Client: The target is an alpha/beta fold hydrolase from Gammaproteobacteria: MPLYPEVPPRLKAAERFLKQKGVKTLVIVAHSQGATMSSYYLSRNTNDIQGFVAIGMGATQKDSDVNSSISLKTINIPVLDLYGTDDLPGVLETAELRKQAAAHNPQYSQKVIQGANHFFDEMNDELVVAVADWSQQF

The starting binder is this nanobody: EVQLVESGGGLVQAGESLRLSCAASGSITSDDGFGWYRQPPGKQREGVAAIFSEDLTVYAESVKGRFAISKANAKNTVYLQMNSLRPEDTAVYYCKVFNEYESYWGQGTQVTVSS

Predicted structure:
């Protein structure tokens, strides 16, 4: 899914608003296509985001600028790449590709939740715990 | 709707080479990725190599430098070149085609590496 041109200005506006209200730490938490778009934003735009949680993110677009395996190569902030063993083929089959793309980033972590599907149906607690544990570093 | 036919398996001695082929037919698009997987005796199926484009390949650590995945786009055929084979490479090897939402497996081909 291509990134609409209005998405980066909206993300920058949200970032500025929160920083103006005194928020010091901003973490993007995004799911599926939203995670792919967030990774593209982070790789192509100056920003003051402190962390990124990608949930069910795939990397199947082989010639697309909006491919997380391309975007991850230039992301240097903490990243949690989170998915379940029962996720979509596009997520499962690209897990190693995403890990290798992020190999330069010592703050990248890939975590797989046994039995979770793309939406973490009936595994919301496991999802929340994984994100919460990772977020303790902030 | 997609059929995968593996070939090239067999019995070889340690140190030898083998080339597996996977011919895909049916509804195949340029966006489809291909992978090779293996199931050693008594173990779970594990990933070996995947190819997403000519320049976008990934390998398991245990096979890096020994195995090479490639694709002949005109033939919809994916290959796994296996060099310097070891007894621990003994497994049933499976080809898989996948896109974002669907995947299809081949029937598997046996590779046996004797010492």
């Amino acid at each position: 899914m291509p990134l609409y041109p209005e998405v980066p200005p909206r993300l920058k506006a949200a970032e500025r608003f929160l920083k103006q209200k005194g928020v010091k730490t901003l973490v993007i938490v995004a799911h599926s296509q939203g995670a792919t778009m967030s990774s593209y934003y982070l790789s192509r735009n100056t920003n003051d985001i402190q962390g990124f949680v990608a949930i069910g993110m795939g990397a199947t677009q082989k010639d697309s600028d909006v491919n997380s395996s391309i975007s991850l190569k230039t992301i240097n902030i903490p990243v949690l790449d989170l998915y379940g063993t029962d996720d979509l083929p596009g997520v499962l089959e690209t897990a190693e590709l995403r890990k290798q793309a992020a190999a330069h980033n010592p703050q990248y972590s890939q975590k797989v939740i046994q039995g979770a599907n793309h939406f973490f149906d009936e595994m919301n607690d496991e999802l929340v715990v994984a994100v919460a544990d990772w977020s303790q570093q902030f | 709707e997609v059929q995968l036919v593996e070939s090239g398996g067999g019995l070889v001695q340690a140190g030898e080479s083998l080339r597996l082929s996977c011919a895909a037919s049916g509804s195949i698009t340029s966006d489809d990725g291909f992978g090779w997987y293996r199931q050693p005796p008594g173990k779970q199926r594990e990933g070996v190599a995947a190819i997403f484009s000519e320049d976008l390949t990934v390998y398991a650590e245990s096979v890096k430098g020994r195995f090479a995945i490639s694709k002949a786009n005109a033939k919809n055929t994916v290959y796994l070149q296996m060099n310097s084979l070891r007894p621990e490479d003994t497994a049933v090897y499976y080809c898989k085609v996948f896109n974002e939402y669907e995947s299809y497996w081949g029937q598997g081909t046996q590779v046996t590496v004797s010492s």

Consultant: Every structure and binding outcome here comes from prediction, and none has been measured.

Client: Numbering each chain sequentially, what does Lys96→Tyr/Ser103→Ile do in the binder's CDR3?

Consultant: Lys96 lies against target Glu93 and forms a salt bridge with it, while Ser103 rests on target Pro89. The modelled interaction gets weaker, so the starting design remains our reference, the best so far. The mutant cannot be placed reliably on the target. Losing the charge pair is a plausible cause, but the two substitutions are not separated.

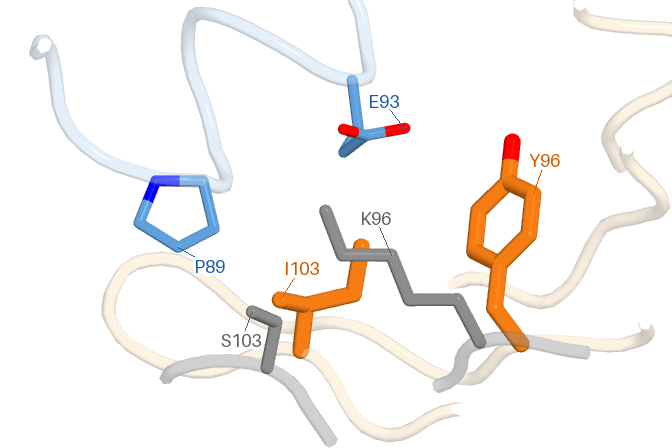
Lys96→Tyr/Ser103→Ile, with old side chains in gray, new ones in orange, and target Pro89 and Glu93 in blue. Each close-up shows one of several predicted models, with close polar atoms joined by dashes; the text counts only contacts that most of the models share.

Client: What about Leu56→Val in CDR2?

Consultant: Leu56 only grazes target Ser69 and Leu97. The substitution is a predicted gain, and this mutant becomes the reference. Val56 sits properly against Leu97, which suggests that the shorter, branched side chain fits this hydrophobic spot on the helix better.

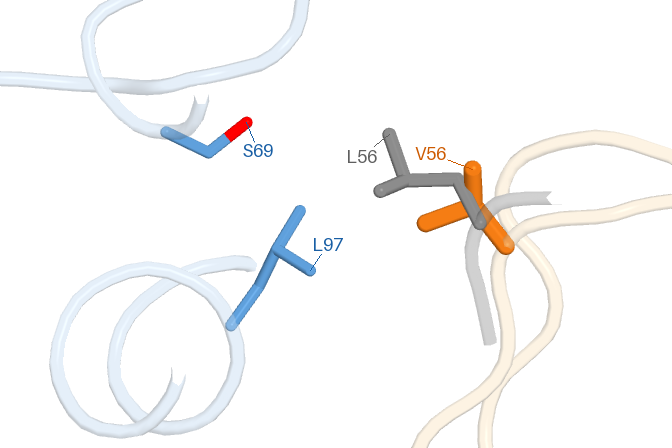
Leu56→Val beside target Ser69 and Leu97.

Client: How does Glu100→Phe/Glu102→Ile fare?

Consultant: In CDR3, Glu100 shares a backbone-to-backbone hydrogen bond with target Gly90, and Glu102 just brushes target Pro89. The pair is predicted to be harmless but no help, so it is not kept. Phe100 retains the bond and adds packing against target Leu88, Gly90, Val91 and His118, while Ile102 stays marginal. The extra contacts bring no evident benefit in this combination.

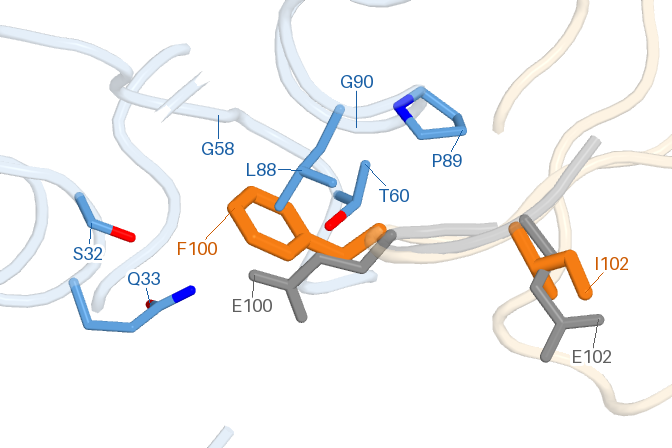
Glu100→Phe/Glu102→Ile with nearby target residues, including Leu88, Pro89 and Gly90.

Client: And Asp31→Tyr in CDR1?

Consultant: Asp31 makes only glancing contact with target Lys62. The modelled interaction is about the same, and the reference stands. Tyr31 hardly reaches Lys62 either. Elsewhere, binder Thr29 gains a backbone hydrogen bond to Lys62 and binder Asp32 meets target Thr60. However, binder Glu54 approaches the like-charged target Asp63, and binder Asn99 loses its backbone bond to target Gly90. These changes may cancel out.

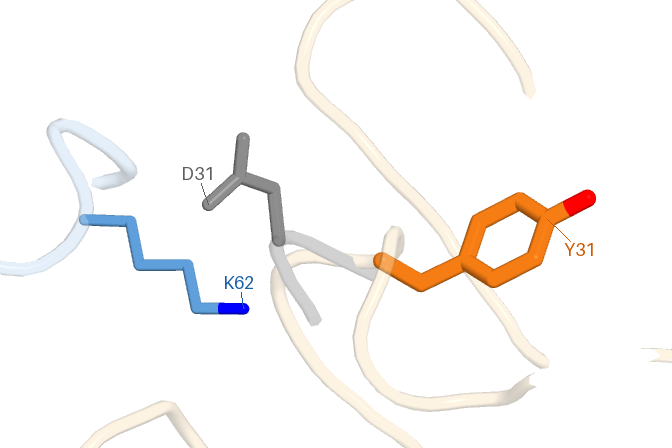
Asp31→Tyr next to target Lys62.

Client: What happens with Phe52→Trp?

Consultant: Phe52, in CDR2, lies against target Glu93, Thr94 and Leu97. The predicted loss is large, and the substitution is dropped. No dependable bound arrangement emerges, so it is only an inference that the bigger ring lacks room against this helix.

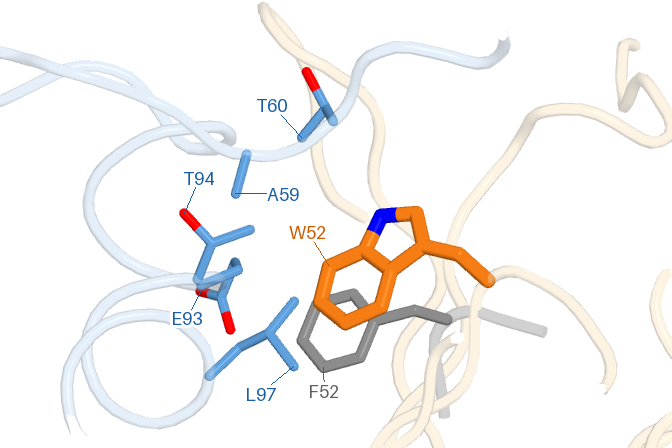
Phe52→Trp with target Ala59, Thr60, Glu93, Thr94 and Leu97.

Client: And Phe52→Arg at the same position?

Consultant: This replaces the same ring on target Glu93, Thr94 and Leu97. The modelled interaction gets much weaker, so the reference keeps phenylalanine. Again the binder's placement is too uncertain to read contacts from. Although Glu93 offers an opposite charge, a long, charged side chain probably suits this partly hydrophobic site poorly.

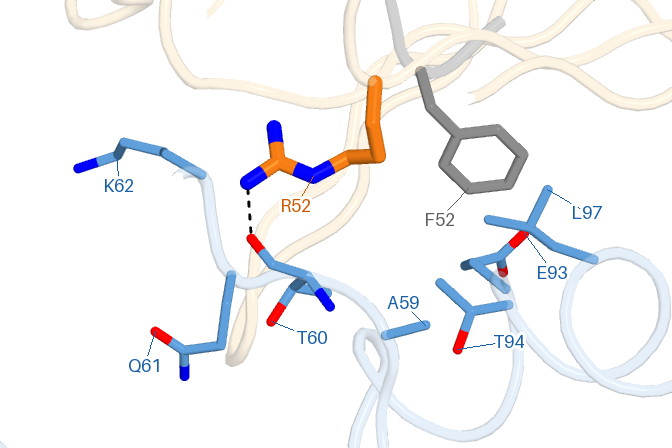
Phe52→Arg among target residues including Thr60, Lys62, Glu93 and Leu97.

Client: What does Phe98→Tyr/Asn99→Thr do?

Consultant: In CDR3, Phe98 leans on target Glu93, and the backbone of Asn99 hydrogen-bonds to that of target Gly90. The pair is predicted to be very harmful and is discarded. There is no trustworthy model of the complex. The added hydroxyl on the ring might be hard to bury, or the branched threonine might distort the loop, but neither can be singled out.

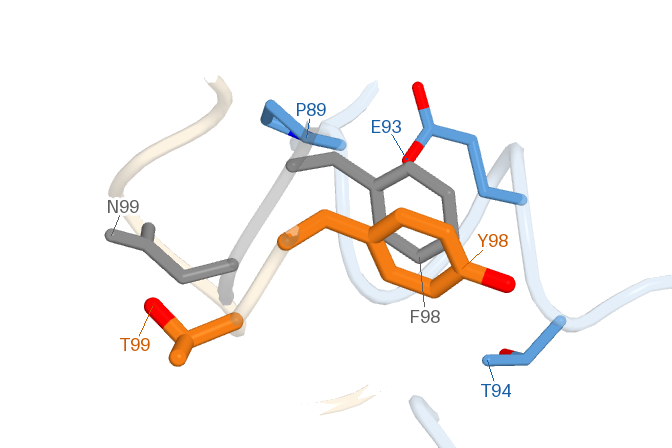
Phe98→Tyr/Asn99→Thr near target Pro89, Glu93 and Thr94.

Client: How about Val58→Ala/Glu100→Trp?

Consultant: In the reference, CDR2's Val58 contacts target Glu96 and Leu97, and Glu100 has its backbone bond to target Gly90. The modelled interaction gets stronger, and both substitutions join Val56 in the new reference. Ala58 meets target Glu96, Leu97 and Gln100. Trp100 keeps the bond and covers target Leu88, Gly90, Val91 and His118.

The binder also shifts. Its Ala50 reaches Leu97, and its Phe52 leaves target Glu93, Thr94 and Leu97 for the loop residues Thr60 and Gln61. Alanine may let the helix come closer while tryptophan buries nonpolar surface, though the credit belongs to the pair.

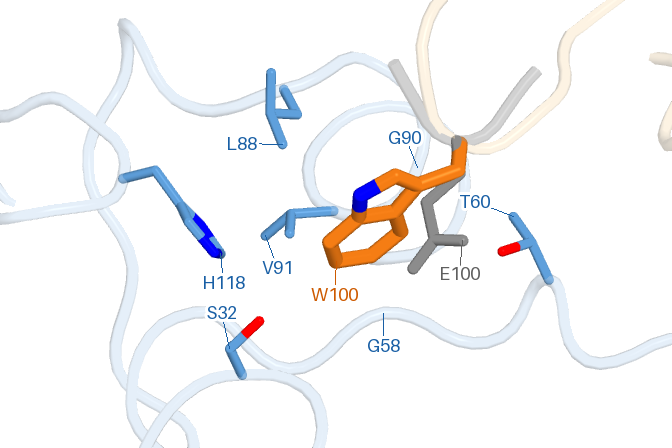
Glu100→Trp with target residues including Leu88, Gly90, Val91 and His118.

Client: What is the effect of Glu102→Asp?

Consultant: Glu102 is only in faint contact with target Pro89. The result is a predicted loss, so glutamate stays. Asp102 has the same charge and the same faint contact, and the interface offers no clear explanation.

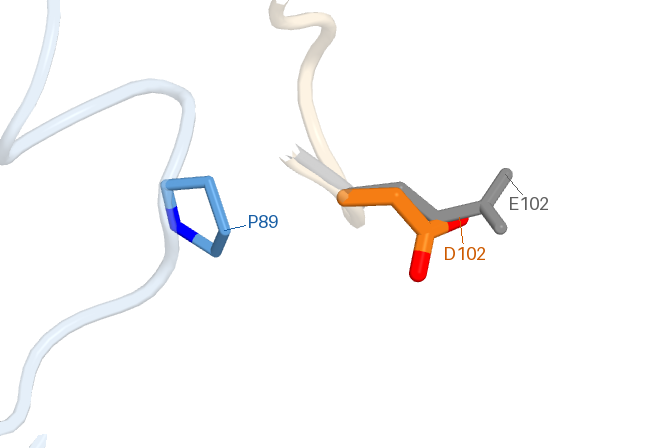
Glu102→Asp beside target Pro89.

Client: And Ala58→Met?

Consultant: Ala58 sits against target Glu96, Leu97 and Gln100. Methionine makes the modelled interaction far weaker and is not kept. It touches the same three residues, but binder Ala50 loses Leu97, and binder Phe52 moves from target Thr60 and Gln61 back to Thr94 and Leu97. Binder Ser103 gains contact with target Pro89. The longer side chain seems to undo much of the shift, which argues for a small residue here.

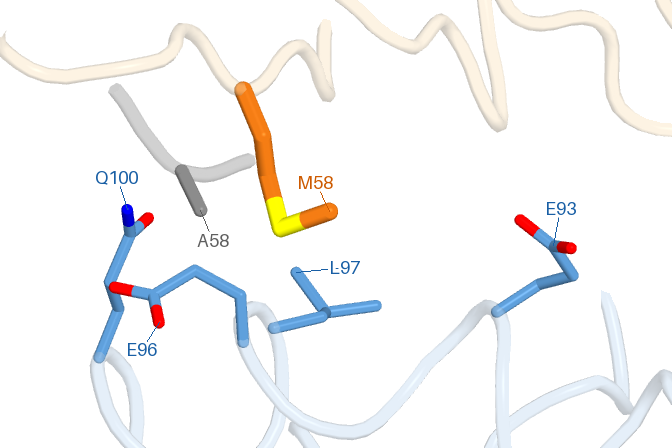
Ala58→Met with target Glu93, Glu96, Leu97 and Gln100.

Client: What comes of Phe52→Val?

Consultant: Phe52 now rests on the target loop at Thr60, Gln61 and Lys62. This is a large predicted gain, and the mutant becomes the reference. Val52 packs against Thr60 alone, while binder Asp31 forms a salt bridge with Lys62 and binder Ser103 settles on target Pro89. Removing bulk probably lets the surrounding surfaces fit together better, even though this residue itself touches less.

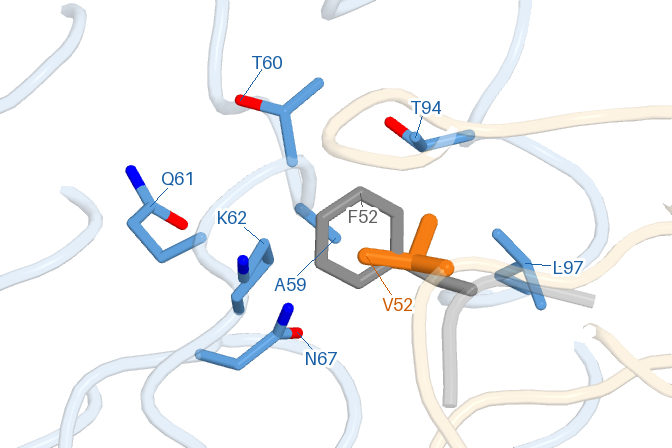
Phe52→Val among target residues including Thr60, Gln61 and Lys62.

Client: How does Tyr101→Lys do?

Consultant: Tyr101, in CDR3, merely skims target Pro89 in this reference. The modelled interaction is essentially unchanged, and tyrosine is retained. Lys101 is just as peripheral, which may be why swapping a ring for a charge matters so little.

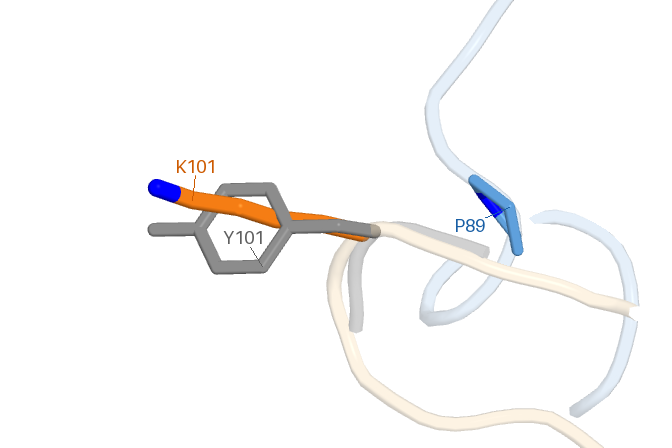
Tyr101→Lys near target Pro89.

Client: What about Val52→Tyr?

Consultant: Val52 contacts target Thr60. A large predicted loss follows, so valine stays. Tyr52 hydrogen-bonds to the backbone of target Glu93 and lies against Thr94 and Leu97. Yet the binder loses Asp31's salt bridge to Lys62, Ala50's contact with Leu97 and Val56's with target Ile70. The ring likely props the surfaces apart, at a cost the new bond cannot repay.

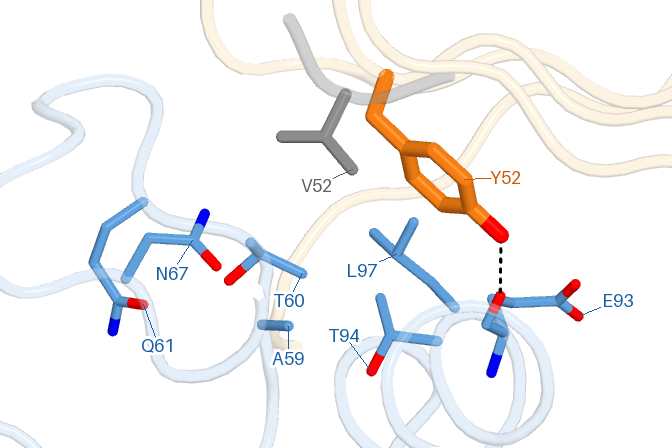
Val52→Tyr with target residues including Thr60, Glu93, Thr94 and Leu97.

Client: And Val56→Tyr?

Consultant: Val56 now nestles among target Asn67, Ile70 and Leu97. The substitution is predicted to be very harmful, and the reference holds. Tyr56 keeps only Ile70. The Asp31 salt bridge also goes, as do the contacts of binder Ala50 with Leu97 and binder Ala58 with target Gln100. With leucine also less favored than valine, this site appears to need a compact side chain.

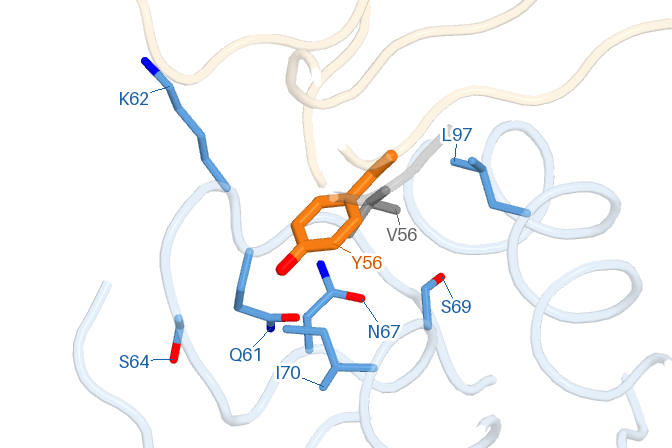
Val56→Tyr among target residues including Asn67, Ile70 and Leu97.

Client: What does Thr57→Val/Tyr101→Thr change?

Consultant: Thr57 in CDR2 scarcely meets target Leu97, and Tyr101 scarcely meets target Pro89. The pair is predicted to be harmless, without a gain, and is not carried forward. Both new side chains remain at the fringe, so these positions probably contribute little.

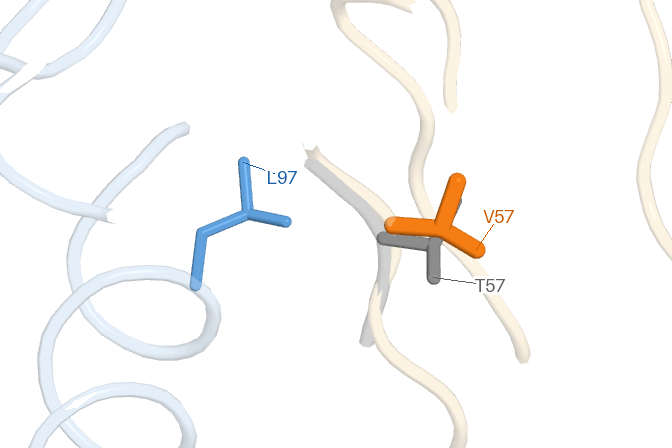
Thr57→Val beside target Leu97.

Client: How about Asn99→Gln?

Consultant: Asn99 bonds through its backbone to the backbone of target Gly90. With glutamine the modelled interaction gets weaker, so asparagine stays. The bond survives, and binder Tyr101 even gains packing against target Leu88, so the contacts do not account for the loss.

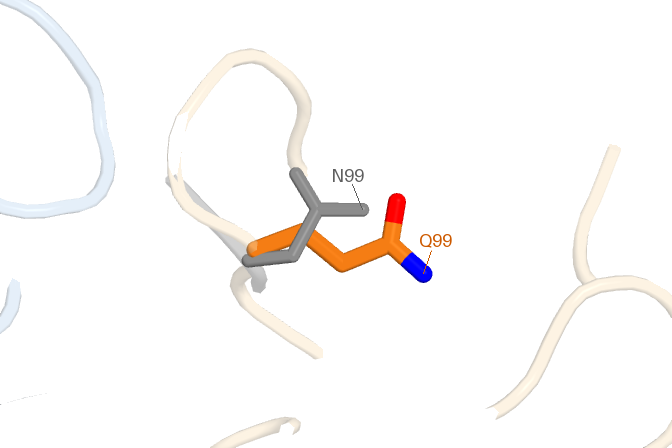
Asn99→Gln, with no target residue near enough to be drawn.

Client: Which design is best overall?

Consultant: The one carrying Phe52→Val/Leu56→Val/Val58→Ala/Glu100→Trp. Its modelled interaction is far stronger than the starting design's, and its interface is predicted with confidence. Its sequence is: EVQLVESGGGLVQAGESLRLSCAASGSITSDDGFGWYRQPPGKQREGVAAIVSEDVTAYAESVKGRFAISKANAKNTVYLQMNSLRPEDTAVYYCKVFNWYESYWGQGTQVTVSS

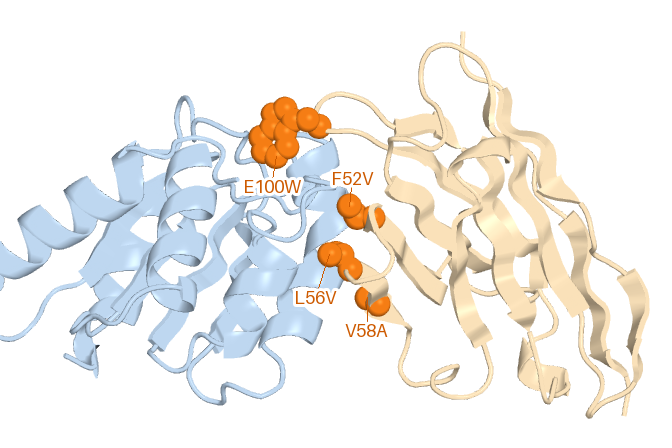
The whole final complex, with the target in pale blue, the binder in pale orange and the side chains that differ from the start as orange spheres.

Client: So what does this target want from a binder?

Consultant: The predictions favor a CDR2 face of small, nonpolar side chains. Val52 rests on target Thr60, Val56 fits among target Asn67, Ile70 and Leu97, and Ala50 and Ala58 lie along the helix around Leu97.

In CDR3, the favored design uses aromatic rings. Phe98 contacts target Thr60, Glu93 and Thr94, and Trp100 covers target Gly58, Leu88, Gly90, Val91 and His118, although its predicted benefit is seen only together with Ala58.

Polar contacts complete the modelled interface. Target Glu93 takes a salt bridge from binder Lys96 and a hydrogen bond from framework Tyr37, and target Lys62 pairs with binder Asp31. Backbone hydrogen bonds link binder Asn99 and Trp100 to target Gly90, binder Asp55 to target Lys73, and binder Tyr59 to target Gln100.

Binder positions 57 and 101 appear tolerant of the substitutions tried. The predictions argue against Gln99 and Asp102, and suggest caution at Lys96 and Phe98, whose replacements lose ground as parts of pairs. Above all, they disfavor long or bulky side chains at binder positions 52, 56 and 58, even when those make new contacts of their own.